Designing an antibody against a mycobacterial DUF2277 protein

How does an antibody grip a mostly helical surface where small alanines and other nonpolar side chains lie among charged ones? It must cover the nonpolar patches while leaving charges and exposed backbone with a partner or access to water. That is the problem posed by this site on a DUF2277 domain-containing protein from Mycobacterium. All structures and outcomes here are computed, not measured, and real binding may differ.

Target sequence: MCRNITELRGLEPPATAGEIEAAARQYVHKVSGVTRPSAANAEAFEAAVVQVTEATTQLLAALPARRQPPKTMPPLRRLATT

Starting antibody Fv: VH: QVQLQQSGAELVKPGASVKLSCKASGYTFTNYMIYWVKQRPGQGLEWIGEIYPLNGKANFNEKFKSKATLTVDKSSSTAYMQLSSLTSEDSAVYYCTRGLYFKYWGQGTLVTVSA VL: DIQMTQSPASLSVSVGETVTITCRASENIYDSVAWYQQKQGKSPQLLVYAASRLADGVPSRFSGSGSGTQYSLKINSLQSEDFGSYYCQHHSIMSVTFGGGTKLEIK

Co-folded model of the target and the binder:
């Protein structure tokens, strides 16, 4: 289970750019198997993060509003409740 | 390389409308949102709204909902902003920018509203 | 809506000095802050995103920091090309807010 990848739809306040990017970054880490990109891989890795972030942003902005909060909060929101 | 080329300066009369353009190149146009930003002379930046080129859906800062209309033409990779019922308050430079972290900006279009 | 309060509004400094510009959000924005530089007559340029990540091609004398509601941009050892205006920005789904700006002038 990826704790950086949580439902972002229905967050209050709404999902931030940073939360979307963090989820995208975790996804790219996970599927590529790259934990710390080398200098040689950094360009391709960061390009993938950007593309996933943009696709996710467009999806979240296009989906209808909903009132159900996520079950699991994004990482920084979990820290803020401590 | 990513470029956003904006249309030239506009001198317009109060009450008129103007349509500004932002032509994208160097990337897949429908993969990135386009945002519009206003800057009055000597003043700060204001977000006007955003448009999703894939489906043409736009969202606006509430301040600009009745002022601005956003559209795209996918075949020419061009975003448009129409400003209506122009007043002196609309005299500004208008920028288009792409993507979540505004890394790429157009050069800006000066709009001057003068009787 | 989230408000971004930026200070100072202007600053007069000499080449070689260190500058800190601050931005306070009206509520927690979870590191979702970007910083821009705008030179007279030019488009803004991204310096920092996600509070502390340096954009490509930006000199390492620039750095971003902060958390929660309080964020800062620091410029070490100012160069002549660093004078201009600086803006913080918060971005969430369907909402973008800029700080009021800081004009950085040569003393």
């Amino acid at each position: 289970m990826c704790r950086n990848i949580t439902e972002l739809r229905g967050l209050e306040p709404p999902a931030t750019a940073g939360e979307i990017e963090a989820a995208a970054r975790q996804y790219v880490h996970k599927v590529s198997g790259v934990t710390r990109p080398s200098a040689a891989n950094a360009e391709a890795f960061e390009a993938a993060v950007v593309q996933v972030t943009e696709a996710t942003t467009q999806l979240l902005a296009a989906l209808p509003a909903r009132r159900q909060p996520p079950k699991t909060m994004p990482p920084l929101r979990r820290l803020a409740t401590t | 390389q990513v470029q956003l080329q904006q249309s030239g300066a506009e001198l317009v009369k109060p009450g008129a409308s103007v349509k500004l353009s932002c032509k994208a190149s160097g990337y897949t146009f429908t993969n990135y949102m386009i945002y519009w930003v206003k800057q009055r002379p000597g003043q700060g930046l204001e977000w006007i709204g955003e448009i999703y080129p894939l489906n043409g859906k736009a969202n606006f800062n509430e301040k600009f909902k009745s002022k601005a209309t956003l559209t795209v033409d996918k075949s020419s990779s061009t975003a448009y902003m129409q400003l209506s019922s122009l007043t002196s308050e609309d005299s500004a430079v208008y920028y288009c920018t792409r993507g979540l972290y505004f890394k790429y900006w157009g050069q800006g279009t000066l709009v001057t509203v003068s009787a | 809506d989230i408000q971004m309060t930026q200070s100072p509004a202007s600053l007069s400094v000499s080449v070689g000095e260190t500058v800190t510009i601050t931005c306070r959000a009206s509520e927690n924005i979870y590191d979702s802050v970007a910083w821009y530089q705008q030179k007279q007559g030019k488009s803004p340029q991204l310096l920092v995103y996600a509070a502390s990540r340096l954009a490509d091609g930006v000199p390492s004398r620039f750095s971003g920091s902060g958390s929660g509601t309080q964020y800062s941009l620091k410029i070490n050892s100012l160069q002549s090309e660093d004078f201009g205006s600086y803006y913080c920005q918060h971005h969430s789904i369907m909402s973008v807010t800029f700080g009021g700006g800081t004009k950085l002038e040569i003393k």

HC and LC mark the antibody's heavy and light chains, each numbered sequentially. Every variant is built on the running best and compared with it.

Variant 1. HC L54 only grazes target Q58, as LC E27 does target P13. Is there any binding benefit from L to I at HC position 54 with E to F at LC position 27? Result: No predicted benefit, no harm, and neither edit is kept. I54 remains marginal, while F27 settles against P13. Elsewhere LC M94 meets target A61, and LC S32 loses a hydrogen bond to the target A17 backbone. These changes may offset one another.

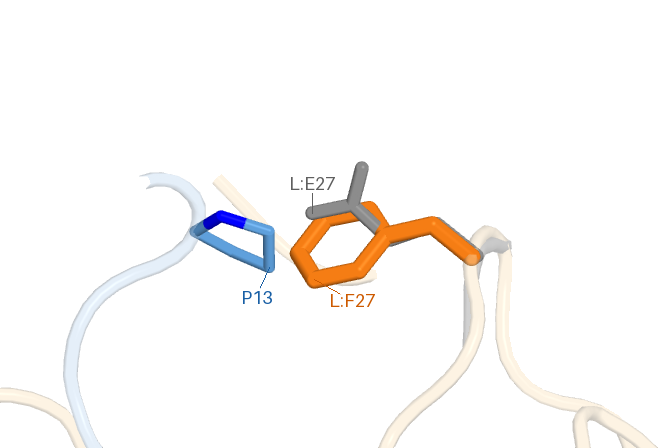
E to F at LC position 27 beside target P13, with the old side chain gray, the new one orange and target residues blue. The close-ups each come from a single predicted structure, whose polar contacts are dashed; the text counts only contacts that most of the models share.

Variant 2. LC S32 rests against target T16 and hydrogen-bonds to the target A17 backbone. Quick sanity check on S to R at LC position 32: gain, loss, or wash? Result: A large predicted loss, so serine stays. The antibody can no longer be placed reliably on the target. Arginine is probably too bulky for a spot so close to the target's main chain.

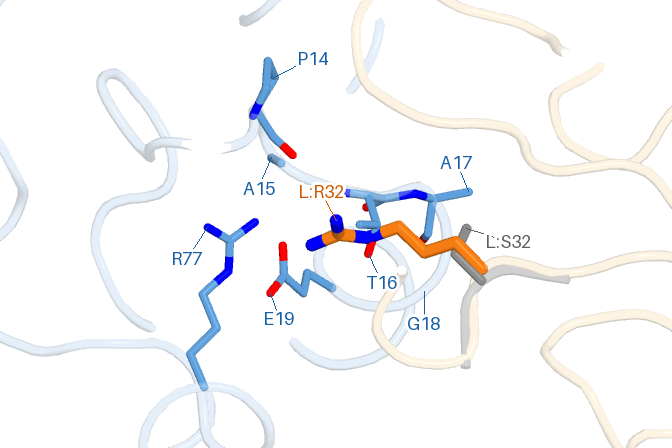
S to R at LC position 32, overlaid on the earlier design's pose, near target T16, A17, G18 and E19.

Variant 3. HC Y32 lies against target E54, and LC Y30 against target L76 and R77. How would binding shift with Y to W at HC position 32 and Y to N at LC position 30? Result: It is predicted to weaken, and both edits are dropped. W32 adds contact with target V50. N30 keeps L76 and hydrogen-bonds to target E19, but lets go of R77. Losing the broad LC ring may outweigh the new contacts, though neither edit can be blamed alone.

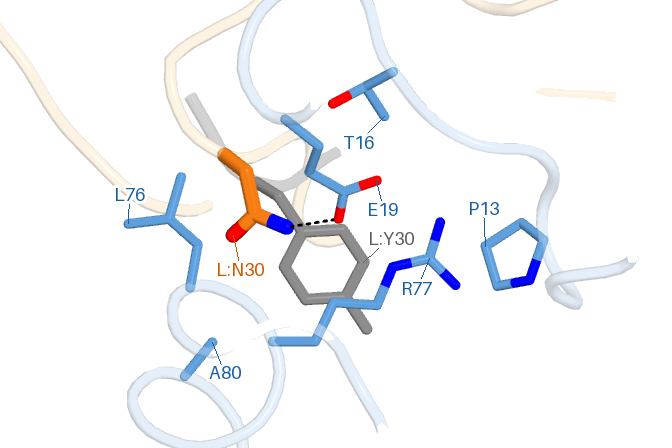
Y to N at LC position 30, near target E19, L76 and R77.

Variant 4. HC Y52, in CDR-H2, leans on target A61. Any binding benefit from Y to L at HC position 52? Result: Yes, a predicted benefit, making this the running best. L52 contacts target Q58 and A62, while HC M33 takes over A61. A compact, branched side chain seems to fit this alanine-rich helix face better than a long aromatic one.

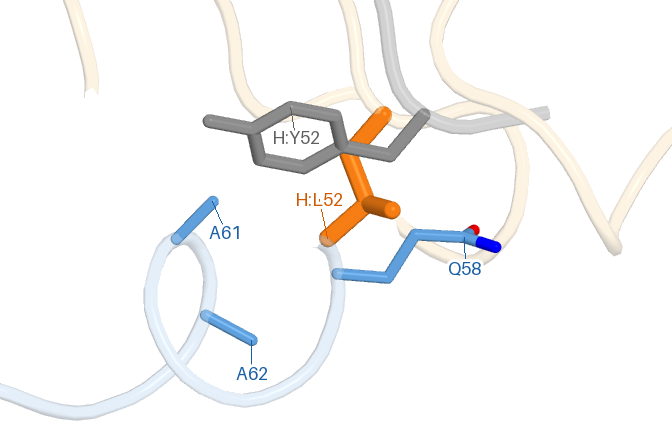
Y to L at HC position 52, with target Q58, A61 and A62.

Variant 5. HC Y35 just brushes target T57. Is Y to W at HC position 35 a gain, a loss, or a wash? Result: A predicted loss, and tyrosine stays. W35 finds no lasting hold on the target, while LC S32, H90 and I93 lose contacts with target G18, T16 and A15, respectively. The larger ring may disturb how the antibody's chains sit together.

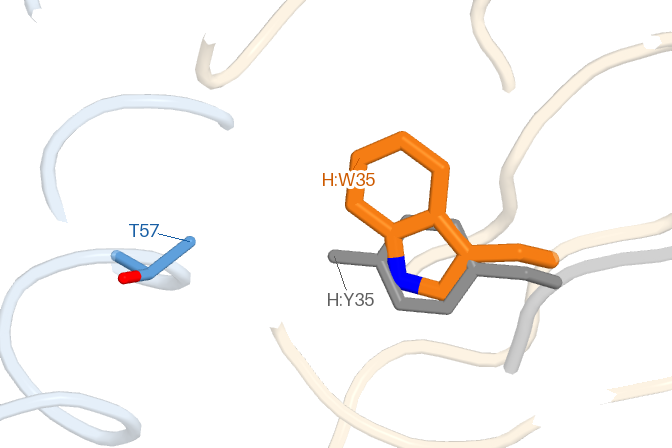
Y to W at HC position 35, near target T57.

Variant 6. HC Y101, in CDR-H3, touches target A17 and E21, hydrogen-bonding to the former's backbone and to the glutamate. How would binding shift with Y to R at HC position 101? Result: It would probably strengthen, by the prediction, and this becomes the running best. R101 forms a salt bridge with E21. That pairing apparently outweighs both the lost ring contacts and the nearby positive charge of target R25.

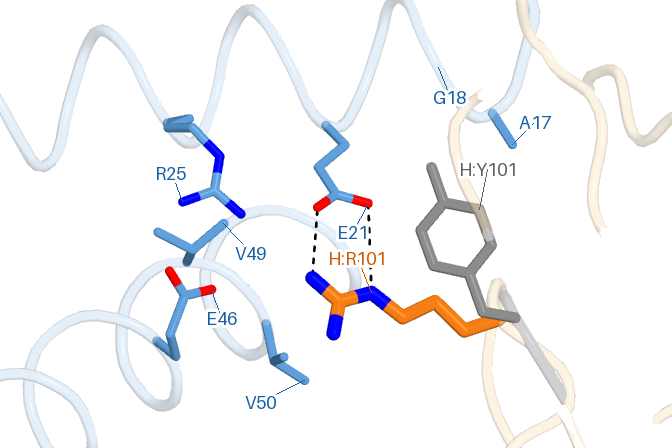
Y to R at HC position 101, with target A17, E21 and R25.

Variant 7. HC T30 sits at the fringe of target Q58. Any binding benefit from T to S at HC position 30? Result: Neither benefit nor harm is predicted, so threonine remains. S30 is just as peripheral, suggesting that the missing methyl group does little at the interface.

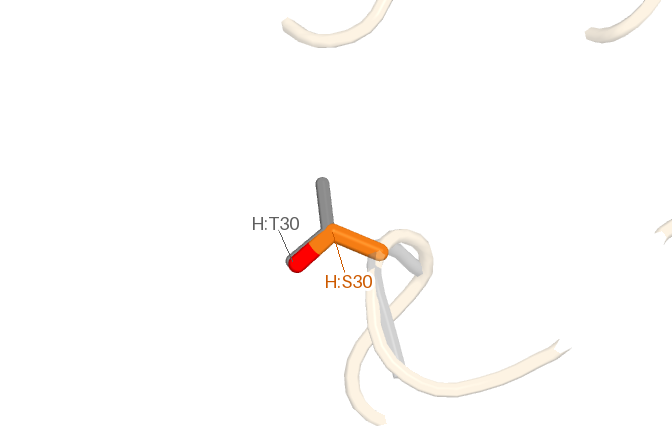
T to S at HC position 30, with no target residue close enough to draw.

Variant 8. HC L52 contacts target Q58 and A62, and LC R53 lies against the similarly charged target R25. Quick check on L to P at HC position 52 with R to N at LC position 53: gain, loss, or wash? Result: A computed loss, and both edits are discarded. P52 keeps only Q58, N53 falls out of contact, and HC K57 loses its hydrogen bond to the target A61 backbone. Proline may distort CDR-H2, or R53 may offer useful contact despite its charge. The pair cannot separate these explanations.

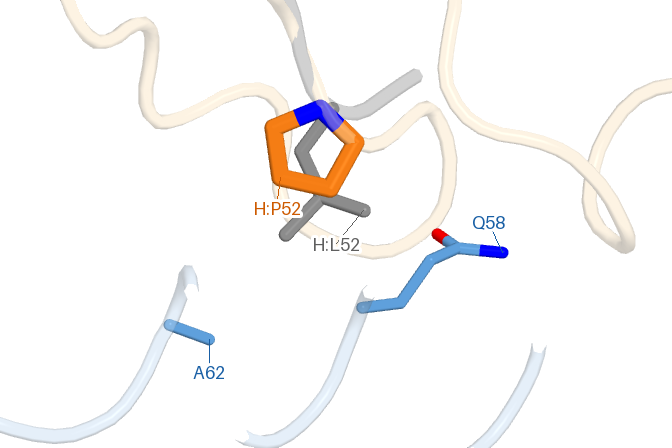
L to P at HC position 52, with target Q58 and A62.

Variant 9. HC Y32 rests on target E54, while LC S32 touches target T16 and hydrogen-bonds to the backbone of target A17 and G18. How would binding respond to Y to L at HC position 32 with S to T at LC position 32? Result: It is expected to weaken, so neither is kept. L32 still meets E54. T32 presses against T16, A17 and G18 and hydrogen-bonds to T16 and G18, but no longer to A17. Its extra methyl may crowd the site, although the HC edit could also be responsible.

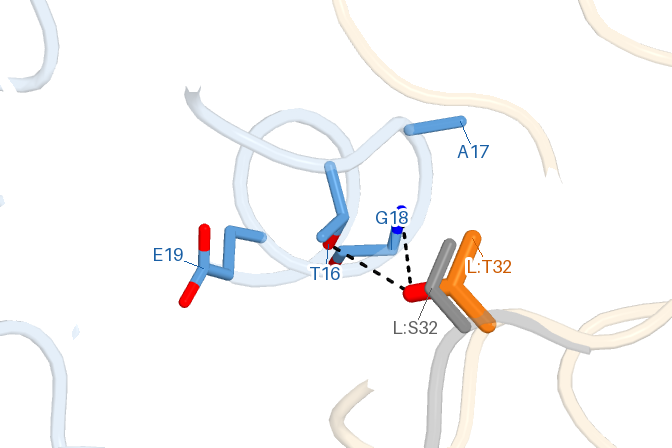
S to T at LC position 32, with target T16, A17, G18 and E19.

Variant 10. LC M94 makes only glancing contact with target A61. Any binding benefit from M to G at LC position 94? Result: No benefit and no harm in the prediction, and the running best stands. G94 has no stable target contact, while LC S92 and I93 settle against target T16 and I20, respectively. The methionine side chain appears dispensable.

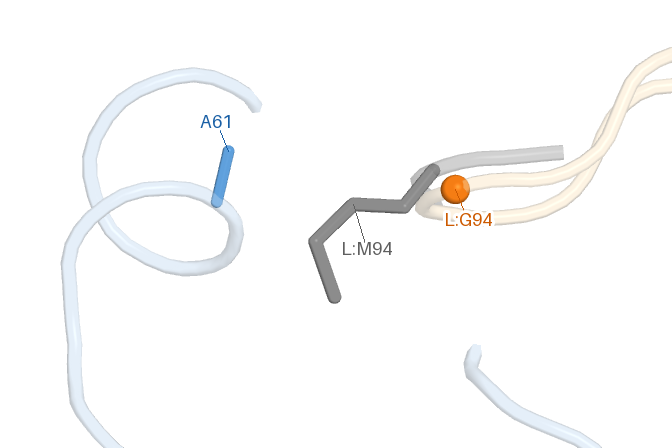
M to G at LC position 94, near target A61.

Variant 11. LC S92 skims the target from P14 to A17. Gain, loss, or wash for S to P at LC position 92? Result: A modelled loss, so serine stays. P92 sits against P14, but LC S32 loses its hydrogen bonds to the backbone of target A17 and G18. Proline's rigid ring may bend CDR-L3 enough to shift the light chain's seating.

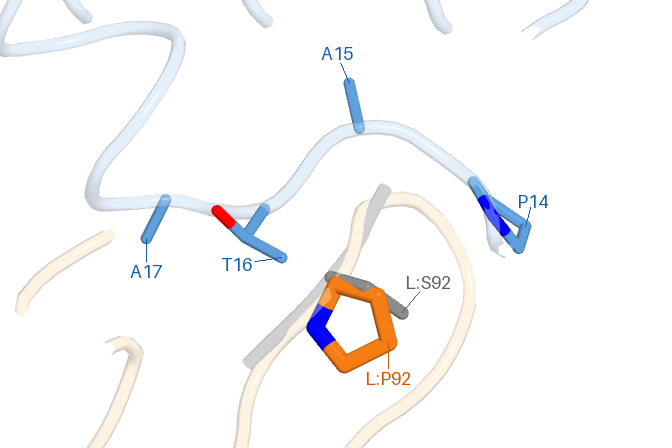
S to P at LC position 92, beside target P14, A15, T16 and A17.

Variant 12. HC R101 pairs with target E21, close to target R25. How would binding shift with R to N at HC position 101? Result: It is predicted to weaken, and arginine is retained. N101 makes no persistent target contact. Short and neutral, it escapes R25 but gives up the salt bridge, which seems to matter more.

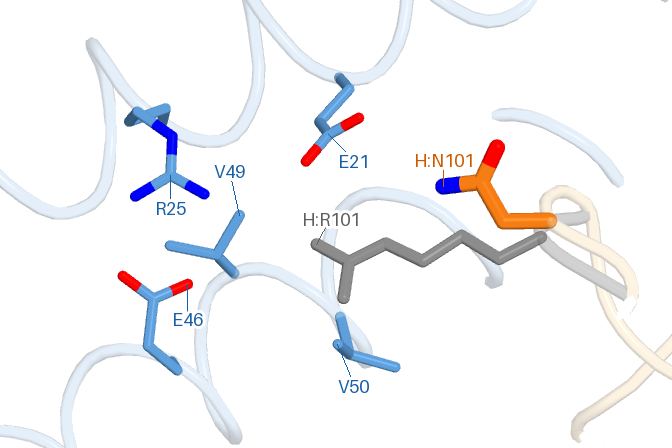
R to N at HC position 101, near target E21 and R25.

Variant 13. HC L52 sits against target Q58 and A62. Any binding benefit from L to I at HC position 52? Result: None predicted, and no harm either, so leucine stays. I52 keeps that footprint and also reaches target A61. Either branched, nonpolar side chain appears to suit this patch.

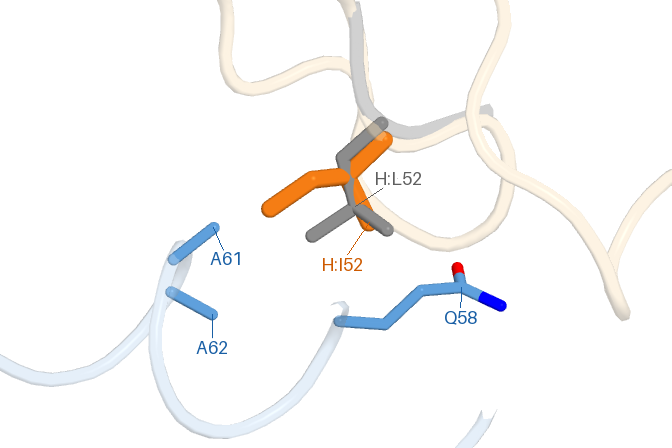
L to I at HC position 52, with target Q58, A61 and A62.

Variant 14. LC S32 touches target T16 and hydrogen-bonds to the backbone of target A17 and G18, while LC M94 grazes target A61. Quick check on S to G at LC position 32 with M to G at LC position 94: gain, loss, or wash? Result: A predicted gain, and both edits enter the running best. G32 only skims T16 through G18, and G94 stays clear of the target. However, HC L100 now reaches target I20 and T53, and LC Y30 reaches target P13. Because the position 94 edit alone changes little, G32 is the likelier cause. Removing its side chain may let the antibody sit closer, repaying the lost hydrogen bonds.

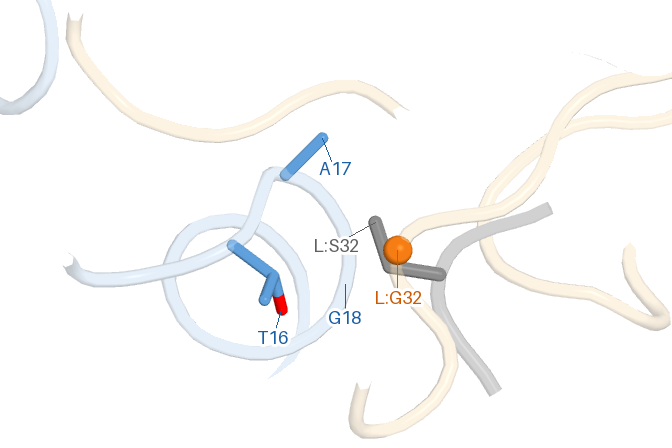
S to G at LC position 32, with target T16, A17 and G18.

Variant 15. LC E27 lies at the edge of target P13. How would binding shift with E to V at LC position 27? Result: No real shift is predicted, and glutamate remains. V27 does not hold on to the target. As with phenylalanine earlier, the outcome suggests a tolerant rim position.

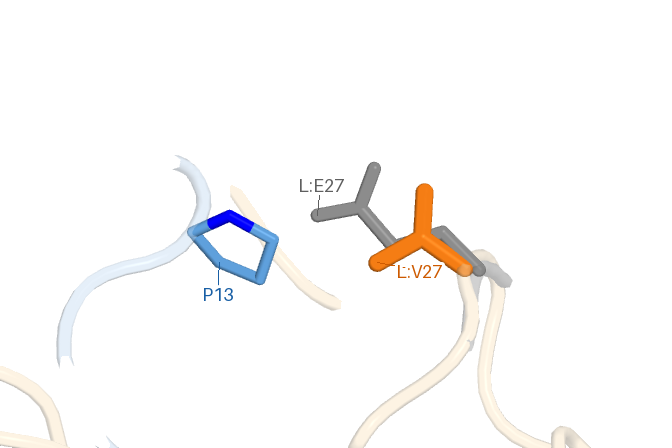
E to V at LC position 27, near target P13.

Variant 16. LC Y30 spreads across target P13, T16, E19, L76 and R77, and its backbone hydrogen-bonds to T16. Any binding benefit from Y to R at LC position 30? Result: None. It is a predicted liability, so tyrosine stays. R30 keeps the backbone bond and still touches E19 and R77, but no longer lies against P13, T16 or L76. It also brings positive charge next to R77. A broad, neutral ring probably suits this mixed surface better.

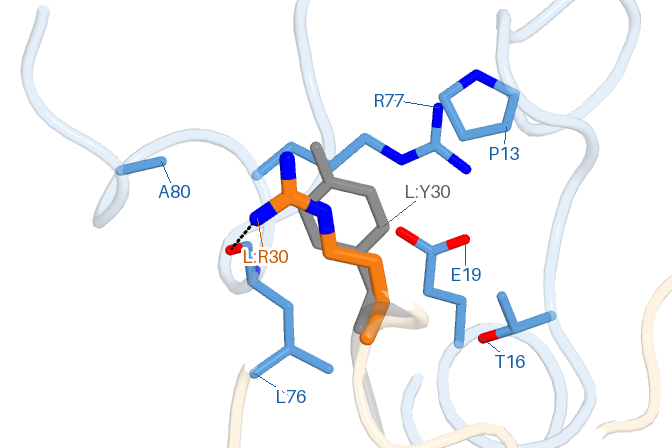
Y to R at LC position 30, among target P13, T16, E19, L76 and R77.

Variant 17. HC R101 holds its salt bridge to target E21, with target R25 nearby. Is going back, R to Y at HC position 101, a gain, a loss, or a wash? Result: A predicted loss, and arginine stays. Y101 touches target A17 and E21 and hydrogen-bonds to the backbone of target A17 and G18. LC R53 picks up a salt bridge to E21, but LC Y49 and A50 lose E21 and HC L100 loses target T53. The charge seems most useful when supplied from position 101.

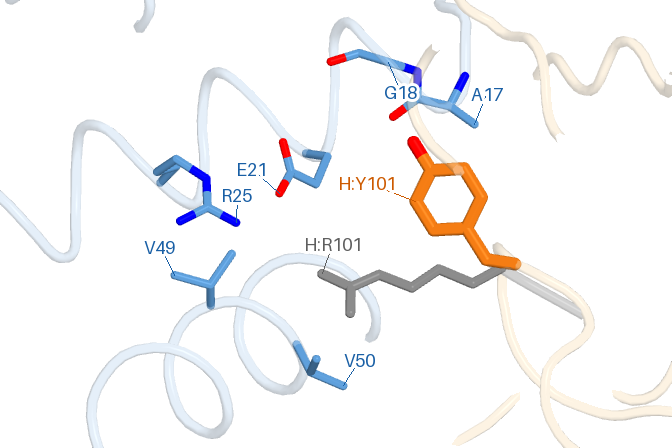
R to Y at HC position 101, with target A17, G18, E21 and R25.

Variant 18. HC Y32 lies against target E54. How would binding shift with Y to R at HC position 32? Result: It would probably not shift, by the prediction, so tyrosine remains. R32 keeps the E54 contact and hydrogen-bonds to target Q51, without forming a salt bridge. An exposed bond like this may gain little over bonding to water.

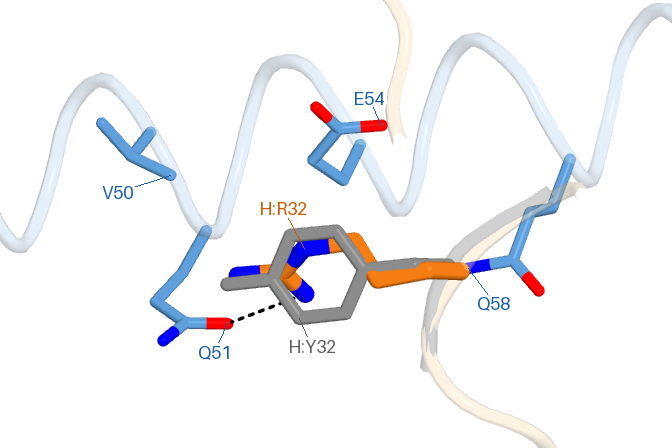
Y to R at HC position 32, with target V50, Q51, E54 and Q58.

The overall best is variant 14, which is predicted to be far better than the start and has a confidently modelled interface. It carries Y to L at HC position 52, Y to R at HC position 101, S to G at LC position 32 and M to G at LC position 94.

Final design: VH: QVQLQQSGAELVKPGASVKLSCKASGYTFTNYMIYWVKQRPGQGLEWIGEILPLNGKANFNEKFKSKATLTVDKSSSTAYMQLSSLTSEDSAVYYCTRGLRFKYWGQGTLVTVSA VL: DIQMTQSPASLSVSVGETVTITCRASENIYDGVAWYQQKQGKSPQLLVYAASRLADGVPSRFSGSGSGTQYSLKINSLQSEDFGSYYCQHHSIGSVTFGGGTKLEIK

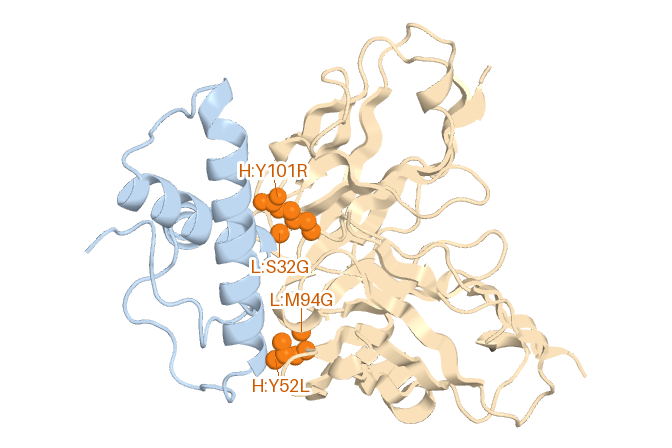
The final complex, with the target pale blue, the antibody pale orange and side chains that differ from the start as orange spheres.

What does this target want from a binder? The predictions favor a long, positive side chain at HC 101 for target E21, leucine or isoleucine at HC 52 for target Q58 and A62, and tyrosine at LC 30 across target P13, L76 and R77. At LC 32 they favor minimal bulk, with glycine facing target T16 through G18.

Untested but central in the model are the nonpolar HC L100 and LC I93, which both reach target I20, and the backbone hydrogen bonds from LC I93 and H91 to target A15 and A17. HC 30 and 32 and LC 27 and 94 tolerate at least some change.

The predictions argue against arginine at LC 30 or 32, tryptophan at HC 35, proline at LC 92, and a neutral residue at HC 101. Overall, they favor close fit and a well-placed charge over simply adding hydrogen bonds.